The target is an NAD(P)-dependent dehydrogenase of the short-subunit alcohol dehydrogenase family, from Actinomycetes: MTEQEFAGRVALVTGAASGIGRASALALAAEGASVMVADLNAAGAAETVALIEAAGGLADSVEADVTDERAVAAMVAATVDRFGGLDIAHNNAGASGRSTRITETDLDNWNLIIGANLTSVFLCLREELRIMSAQGSGVIVNTASVSSRTGQATLAAYGAAKHGVSGLTKAAAMEHAGQGIRINAVAPGFTRTPMIEQEMAKNPVWATSALDAIPLGRGARPQEIADVVVWLCSRRSSFVVGQTIYSDGGVTVGRKVRAPQ

The starting binder is a nanobody, numbered sequentially rather than by an antibody scheme: ELQLVESGGGLVQAGGSLTVSCAASGDTDLINVMGWSRQAPGKERELVAEIARSGLTYYADTVKGRFTISRDNAKNTLYLQMNSLKPEDTAMYYCAAYLEGSFETGDQHWGQGTQVTVSG

Computed backbone of the complex, before any changes:
Amino acid sequence: MTEQEFAGRVALVTGAASGIGRASALALAAEGASVMVADLNAAGAAETVALIEAAGGLADSVEADVTDERAVAAMVAATVDRFGGLDIAHNNAGASGRSTRITETDLDNWNLIIGANLTSVFLCLREELRIMSAQGSGVIVNTASVSSRTGQATLAAYGAAKHGVSGLTKAAAMEHAGQGIRINAVAPGFTRTPMIEQEMAKNPVWATSALDAIPLGRGARPQEIADVVVWLCSRRSSFVVGQTIYSDGGVTVGRKVRAPQ
Amino acid sequence: ELQLVESGGGLVQAGGSLTVSCAASGDTDLINVMGWSRQAPGKERELVAEIARSGLTYYADTVKGRFTISRDNAKNTLYLQMNSLKPEDTAMYYCAAYLEGSFETGDQHWGQGTQVTVSG
């Protein structure tokens, strides 16, 4: 990336208190963006702001529940009020689902997962695009998943939501491409967030089983997912529109080649 | 819905042996990894042993050589054979399972536990 790719740009990142969202906020700020850090976890959001400021960047935080229509509207308005516009959005907030067979997934759990992972993206897009359409410019990245194109047992609601994010990305992109707005998704694979690192340390067989499925033989660092987000926001992806980019270590491409037995 | 029910706990003298078991019901065909964890009063829960569908196992250093984890897929039952028990092994023993898809979510299912008390 060239120096200060996003100088003078305003970015909003949801789910930015930790993990991929934090890495995205840090990476955008490192390239010169002013970043609004949005999350339900106010303390974690403040920590992300402190990290950006320690590195010489500009950030602020907002506590927001992305499943609440009014909270989303307030979050976007606060971003514009604080920084003067909205050029980049990374809609990353979501919730960990529960692993349940479809016949055991009650409607409340279904609605929770759809709300947190799909409806929330719709709510964010609606507010962000109102601003970006008026500006005649903008870039949006939605966080999808390897579950956006795979069927994983026990993940029916989550898989439906993440397929829906990919579909929503396509529809929004077609509506807004002529307005100078690009909309894409990143689809992460197994990503070694601090929480996942703790789970791996506490559960060695589970960790080994997870890694065995990945052709690269390891999980991603959150920074590796953020690098794709930065690329999708940059001039270097100017012809990439409505796409879901799978950053998954090869897990959805085919069968992993094993060493000779 | 996956259900995990532990049994076989009890009071045992130091140096003795005990087998705890975990009966799984519901979504048992979707279980990928199972394990035993334990929690002593005032301590954090710690992993004791794990077993994958493939047969790959892990044992905590504190129990290696004394405990054996095994799984009977026909009965959907997980076992922990505990030999040469020490007072330090006194804890509530919990059965846990990761289903298919858990690599995306980190979601883990737990039983309610069975108490093992080692005296002497």

Every structure and effect described here is computed rather than measured.

Q: What is the predicted effect of the binder replacement E50V on binding to the target?

A: Strongly negative. In the starting design, Glu50 of CDR2 rests against target Asn203 and Val205 and hydrogen-bonds to the Val205 backbone. Valine's side chain cannot make that bond, a plausible cause, though the variant has no reliable pose to inspect. The starting design remains the template, the best design so far on which each step builds.

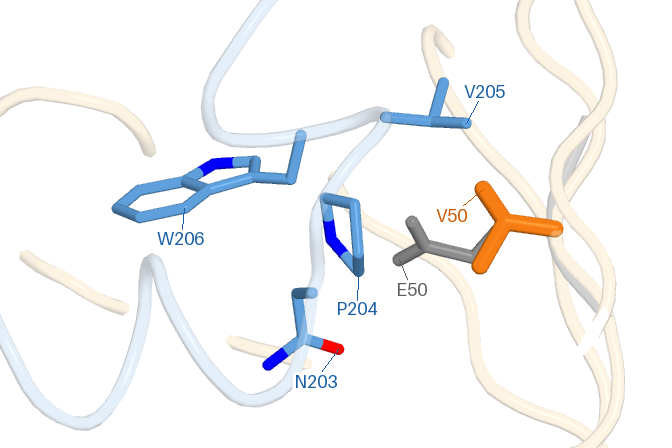
E50V is laid onto the template's pose near target Asn203, Val205 and Trp206, with the old side chain gray, the new one orange and target residues blue. These views use one predicted model apiece and draw its polar contacts as dashes; a bond that most other predictions lack is treated as absent in the text.

Q: Is F103I predicted to be a gain-of-affinity replacement?

A: No, it reduces predicted affinity. Phe103 in CDR3 lies against target Trp206, Ser209 and Ala210. Isoleucine keeps only Ala210 and picks up target Phe190, while binder Gly101 gains backbone hydrogen bonds to target Ala153 and Thr154. These apparently do not repay the loss of an aromatic ring beside the tryptophan.

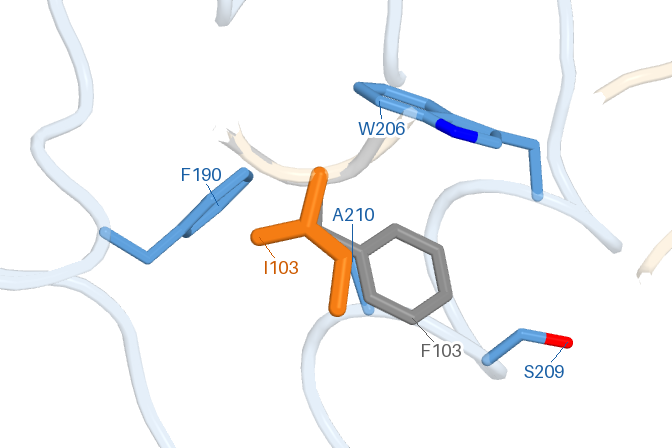
F103I is shown with target Phe190, Trp206, Ser209 and Ala210.

Q: Does G101L make the modelled binder stickier to the target?

A: No, it is predicted to be far less sticky. Gly101 in CDR3 only grazes target Ser99 and the loop from Gln152 to Leu155. No dependable pose emerges with leucine. The binder may need glycine's small size or unusual backbone freedom here.

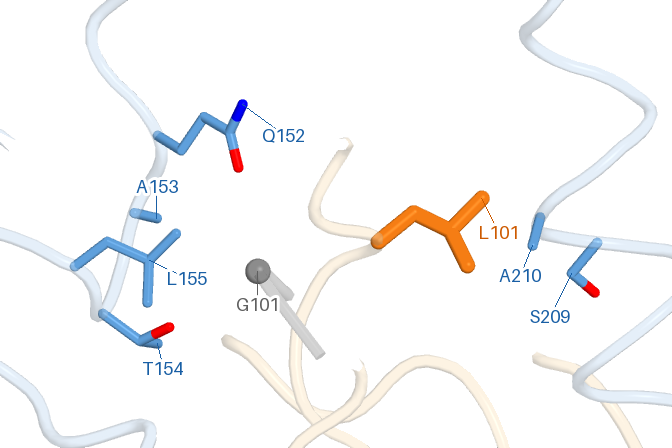
G101L is laid onto the template's pose beside target Gln152 to Leu155.

Q: Does the variant with Y98F and Q108K gain or lose predicted affinity?

A: It gains, and becomes the template. Without its hydroxyl, binder residue 98 gives up hydrogen bonds to target Glu199 and Asn203, but its ring still meets Asn203 and Trp206. Also in CDR3, Lys108 hydrogen-bonds to target Asn203, which glutamine hardly reached, and in CDR1 Val33 adds contact with target Trp206. Lysine may take over the hydroxyl's polar role, but neither replacement can be credited alone.

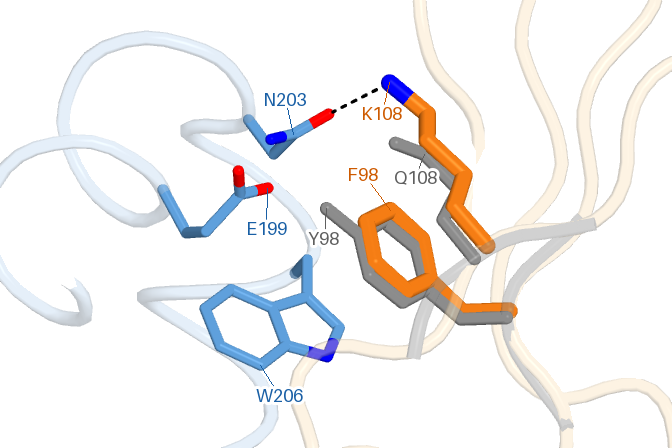
Y98F and Q108K are shown with target Glu199, Asn203 and Trp206.

Q: Relative to the template, would F98Y with H109N be expected to raise or lower binding?

A: Lower it, most likely. Binder Tyr98 recovers its hydrogen bonds to target Glu199 and Asn203, while binder residue 109 goes from brushing target Ser99 to having no consistent partner. Either replacement could be responsible, and added hydrogen bonds evidently do not guarantee a better design.

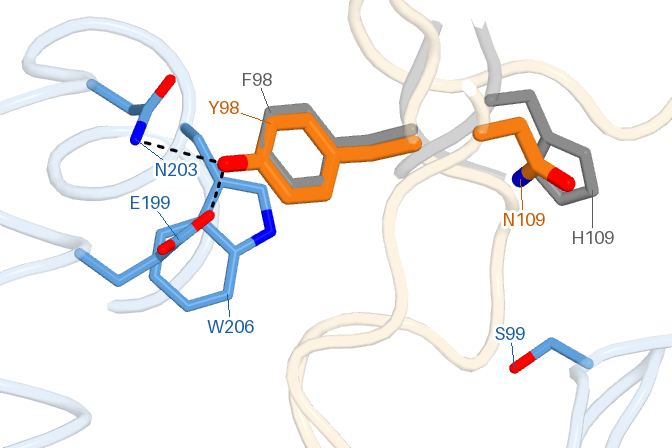
F98Y and H109N are shown with target Ser99, Glu199, Asn203 and Trp206.

Q: What is the predicted effect of L30I on binding?

A: Negative. Both leucine and isoleucine at this CDR1 position touch target Arg101 and Thr154. Isoleucine branches closer to the backbone, but the contacts do not explain the loss.

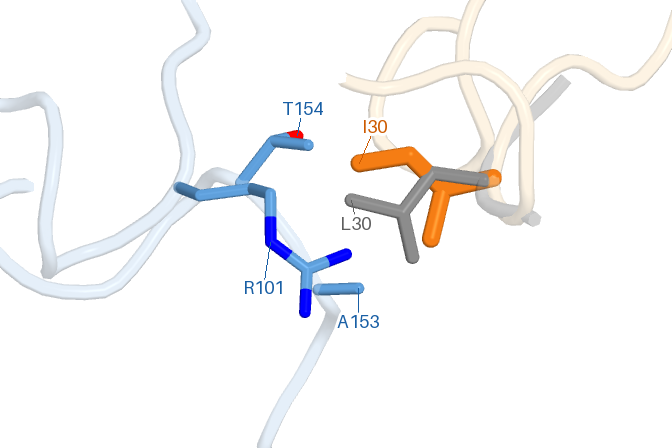
L30I is shown with target Arg101, Ala153 and Thr154.

Q: Is T105H expected to bring a gain in affinity?

A: No, predicted affinity falls. Thr105 in CDR3 sits against target Ser96 and hydrogen-bonds to Ser99. Histidine keeps the first contact and reaches target Tyr158, but drops the bond. Its rigid ring may be poorly placed to bond with this serine-bearing loop.

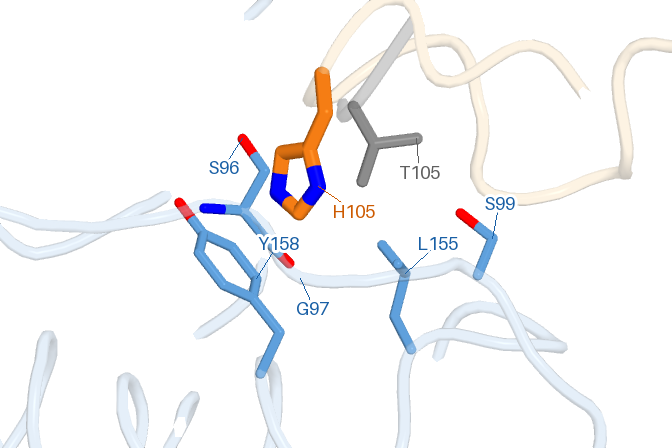
T105H is shown with target Ser96, Ser99 and Tyr158.

Q: Do Y58M and E104L together make the binder stickier in the prediction?

A: No, less sticky. In CDR2, Met58 keeps tyrosine's contact with target Pro204 and adds Val205. In CDR3, Leu104 stays against target Leu155 and adds Val146 and Gln152, but loses glutamate's hydrogen bond to target Ser145. That bond may matter more than the extra packing, though losing the binder's Tyr58 ring could also be the cost.

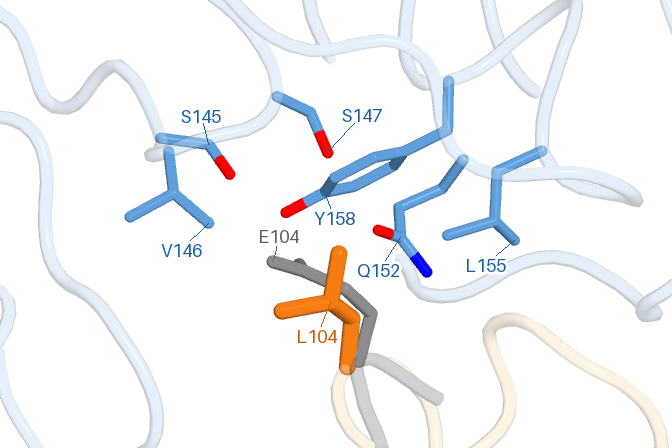
E104L is shown with target Ser145, Val146, Gln152 and Leu155.

Q: Does the variant with F103M and G106I gain or lose affinity in the prediction?

A: Neither; predicted affinity is about the same, and the template stays. Binder Met103 leaves the ring's partners, target Trp206, Ser209 and Ala210, for Phe190 and Ile214. Binder Ile106 settles against target Ile196, Glu199 and Trp206, where glycine made little contact. Elsewhere, binder Ser102 loses its hydrogen bond to target Trp206. A gain at 106 may offset a loss at 103, but this step cannot separate them.

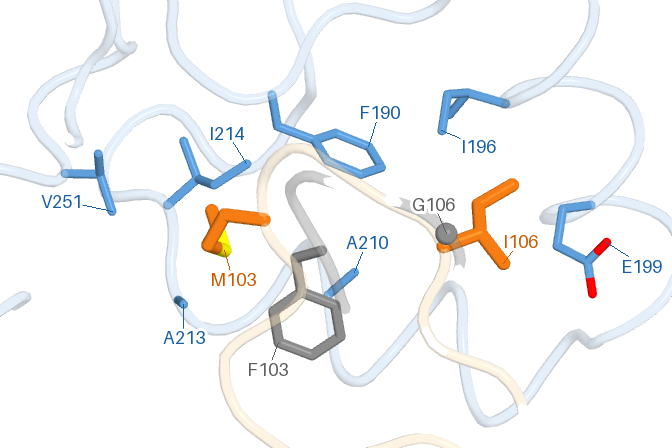
F103M and G106I are shown with target Phe190, Ile196, Glu199 and Ile214.

Q: Would G106P be expected to raise or lower binding relative to the template?

A: Raise it, most likely, so it is carried forward. Where glycine only skims target Glu199 and Trp206, proline nestles against Ile196 and Trp206. Its compact nonpolar ring suits those side chains and may also steady CDR3. The gain comes even though binder Thr105 loses its hydrogen bond to target Ser99.

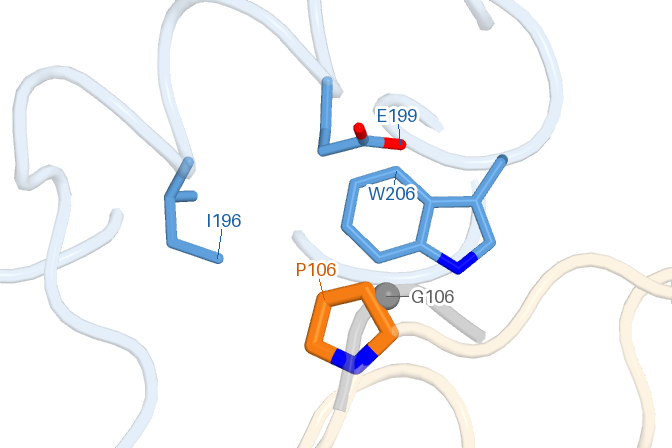
G106P is shown with target Ile196, Glu199 and Trp206.

Q: What effect is A52T predicted to have on binding?

A: A strongly negative one. Ala52 in CDR2 scarcely meets target Val205 and Ser209. Threonine does press against Val205, but binder Val33 and Leu56 both lose their hold on that residue. The larger, branched side chain probably disturbs a fit that its neighbours already provide.

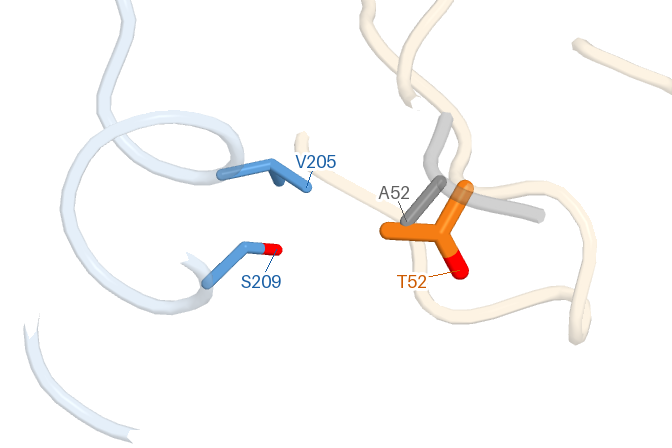
A52T is shown with target Val205 and Ser209.

Q: Is T105Q a gain-of-affinity replacement in the prediction?

A: Yes, predicted affinity improves, and this becomes the template. Glutamine keeps threonine's contacts with target Ser96 and Tyr158, adds Leu155 and hydrogen-bonds to Ser96. A flexible chain with an amide tip seems to combine packing and bonding as histidine did not. Meanwhile, binder Glu1 trades a backbone hydrogen bond to target Glu104 for a close approach of their negative charges, which is unlikely to help.

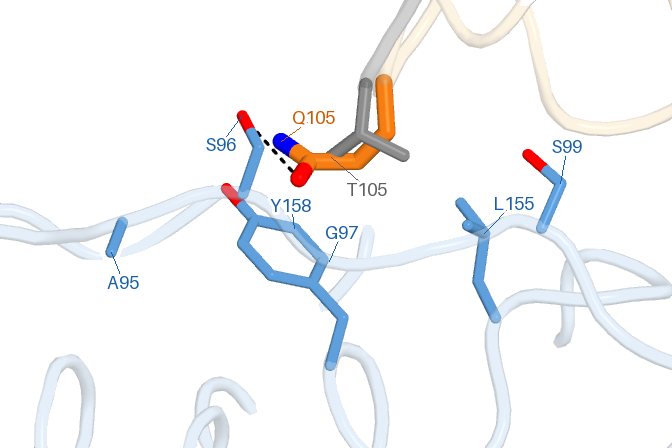
T105Q is shown with target Ser96, Leu155 and Tyr158.

Q: Do E100G and F103Y make the modelled binder stickier?

A: No, it is predicted to be less sticky. Binder residue 100 loses its backbone hydrogen bond to target Thr154, and binder Tyr103 meets target Phe190 instead of Trp206, Ser209 and Ala210. Nearby in CDR3, Leu99, Ser102 and Gln105 also lose contacts. Glycine may loosen the loop, or the added hydroxyl may displace the ring, or both.

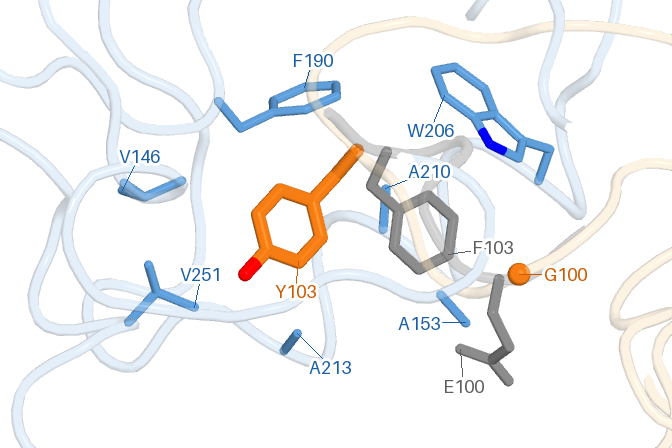
F103Y and E100G are shown with target Ala153, Phe190, Trp206 and Ala210.

Q: Does the F103V variant gain or lose predicted affinity?

A: It loses a great deal. Valine abandons target Trp206, Ser209 and Ala210 for Gln152, which it touches and bonds to through its own backbone. Binder Leu99 also comes away from target Ser99 and Thr154. Despite new hydrogen bonds elsewhere, valine seems too small to hold the loop as phenylalanine does.

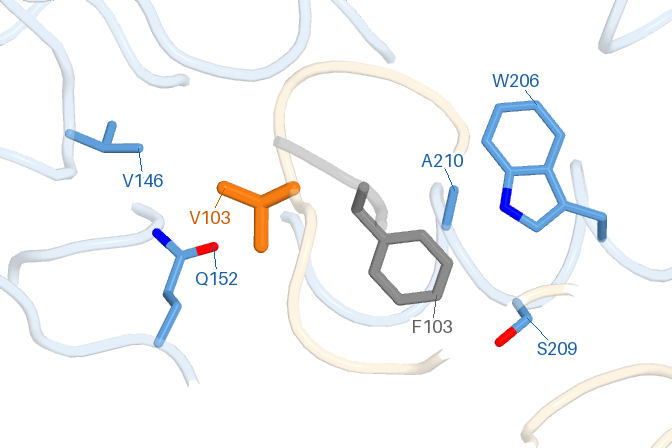
F103V is shown with target Gln152, Trp206, Ser209 and Ala210.

Q: Compared with the template, would Y58H with Q105T be expected to raise or lower binding?

A: Lower it, most likely. Binder His58 touches target Pro204 as tyrosine does, while binder Thr105 forfeits the hydrogen bond to target Ser96 and the contact with Leu155. Undoing the earlier gain at 105 probably contributes; the share due to histidine is unknown.

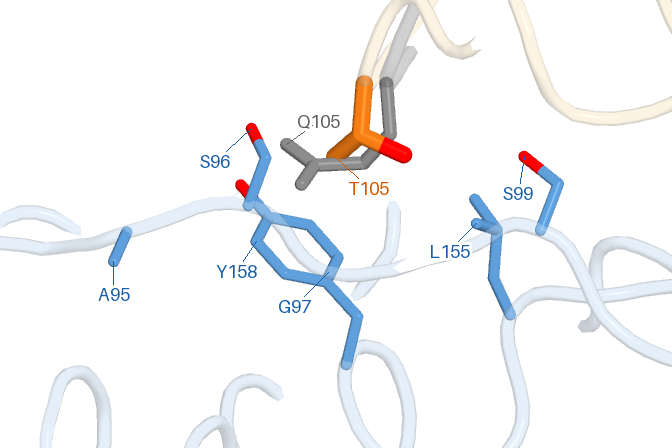
Q105T is shown with target Ser96, Leu155 and Tyr158.

Q: What is the computed effect of P106L on binding?

A: Strongly negative. Leucine keeps proline's partners, target Ile196, Glu199 and Trp206, and adds Met195. However, hydrogen bonds shift along CDR3: binder Glu100 switches from target Thr154 to Gln152, and binder Gln105 from target Ser96 to Gly97. This suggests that proline's value lies in compactness and loop shape as well as nonpolar contact.

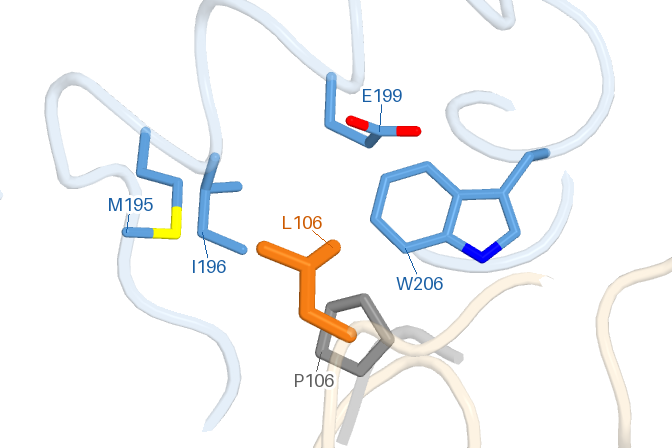
P106L is shown with target Met195, Ile196, Glu199 and Trp206.

Q: Are L30E and P106V together predicted to bring a gain in affinity?

A: No, they sharply reduce predicted affinity. Binder Glu30 turns leucine's contact with target Arg101 into a salt bridge and reaches Ala153 and Thr154, but binder Asp27 loses its own bridge to that arginine. Binder Val106 keeps target Glu199 and Trp206 but loses Ile196. Competition among CDR1 acids and the loss of proline are both plausible causes.

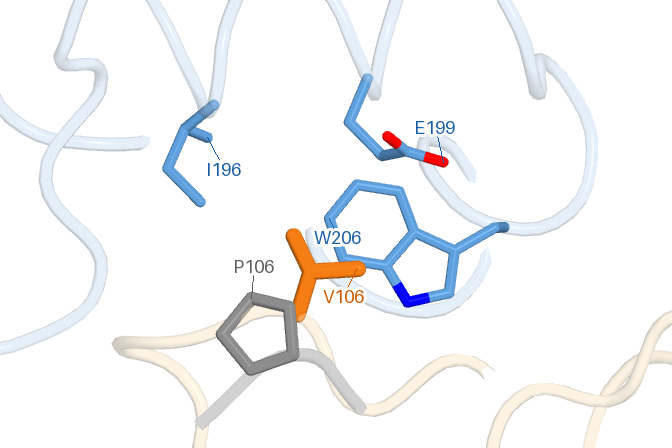
P106V is shown with target Ile196, Glu199 and Trp206.

The best design carries Y98F, Q108K, G106P and T105Q, has a confidently modelled interface, and is predicted to bind far better than the start: ELQLVESGGGLVQAGGSLTVSCAASGDTDLINVMGWSRQAPGKERELVAEIARSGLTYYADTVKGRFTISRDNAKNTLYLQMNSLKPEDTAMYYCAAFLEGSFEQPDKHWGQGTQVTVSG

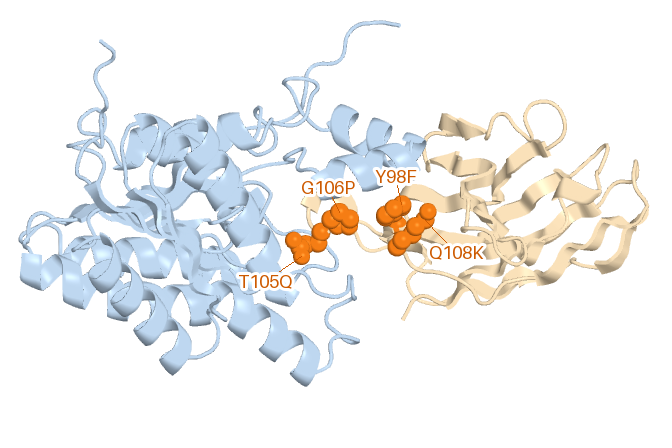
The final complex is shown with the target pale blue, the binder pale orange and the side chains changed by Y98F, T105Q, G106P and Q108K as orange spheres.

The predictions favor a binder whose CDR3 fits closely around target Trp206, with phenylalanine at 103, a compact proline at 106, and the pairing of Phe98 with Lys108 beside target Asn203. They also favor polar side chains that pack as well as bond: binder Gln105 at target Ser96 and, less certainly, binder Glu104 at target Ser145. In CDR2 they favor keeping Glu50 for the backbone of target Val205, with a small Ala52 nearby. In CDR1, Leu30 is preferred to isoleucine, alongside the salt bridges from Asp27 and Asp29 to target Arg101.

The predictions argue against bulk at binder positions 52 and 101, valine at 50, branched aliphatic side chains at 103, histidine at 105 and leucine at 106. They tend to reward a new contact when the neighbouring contacts largely survive.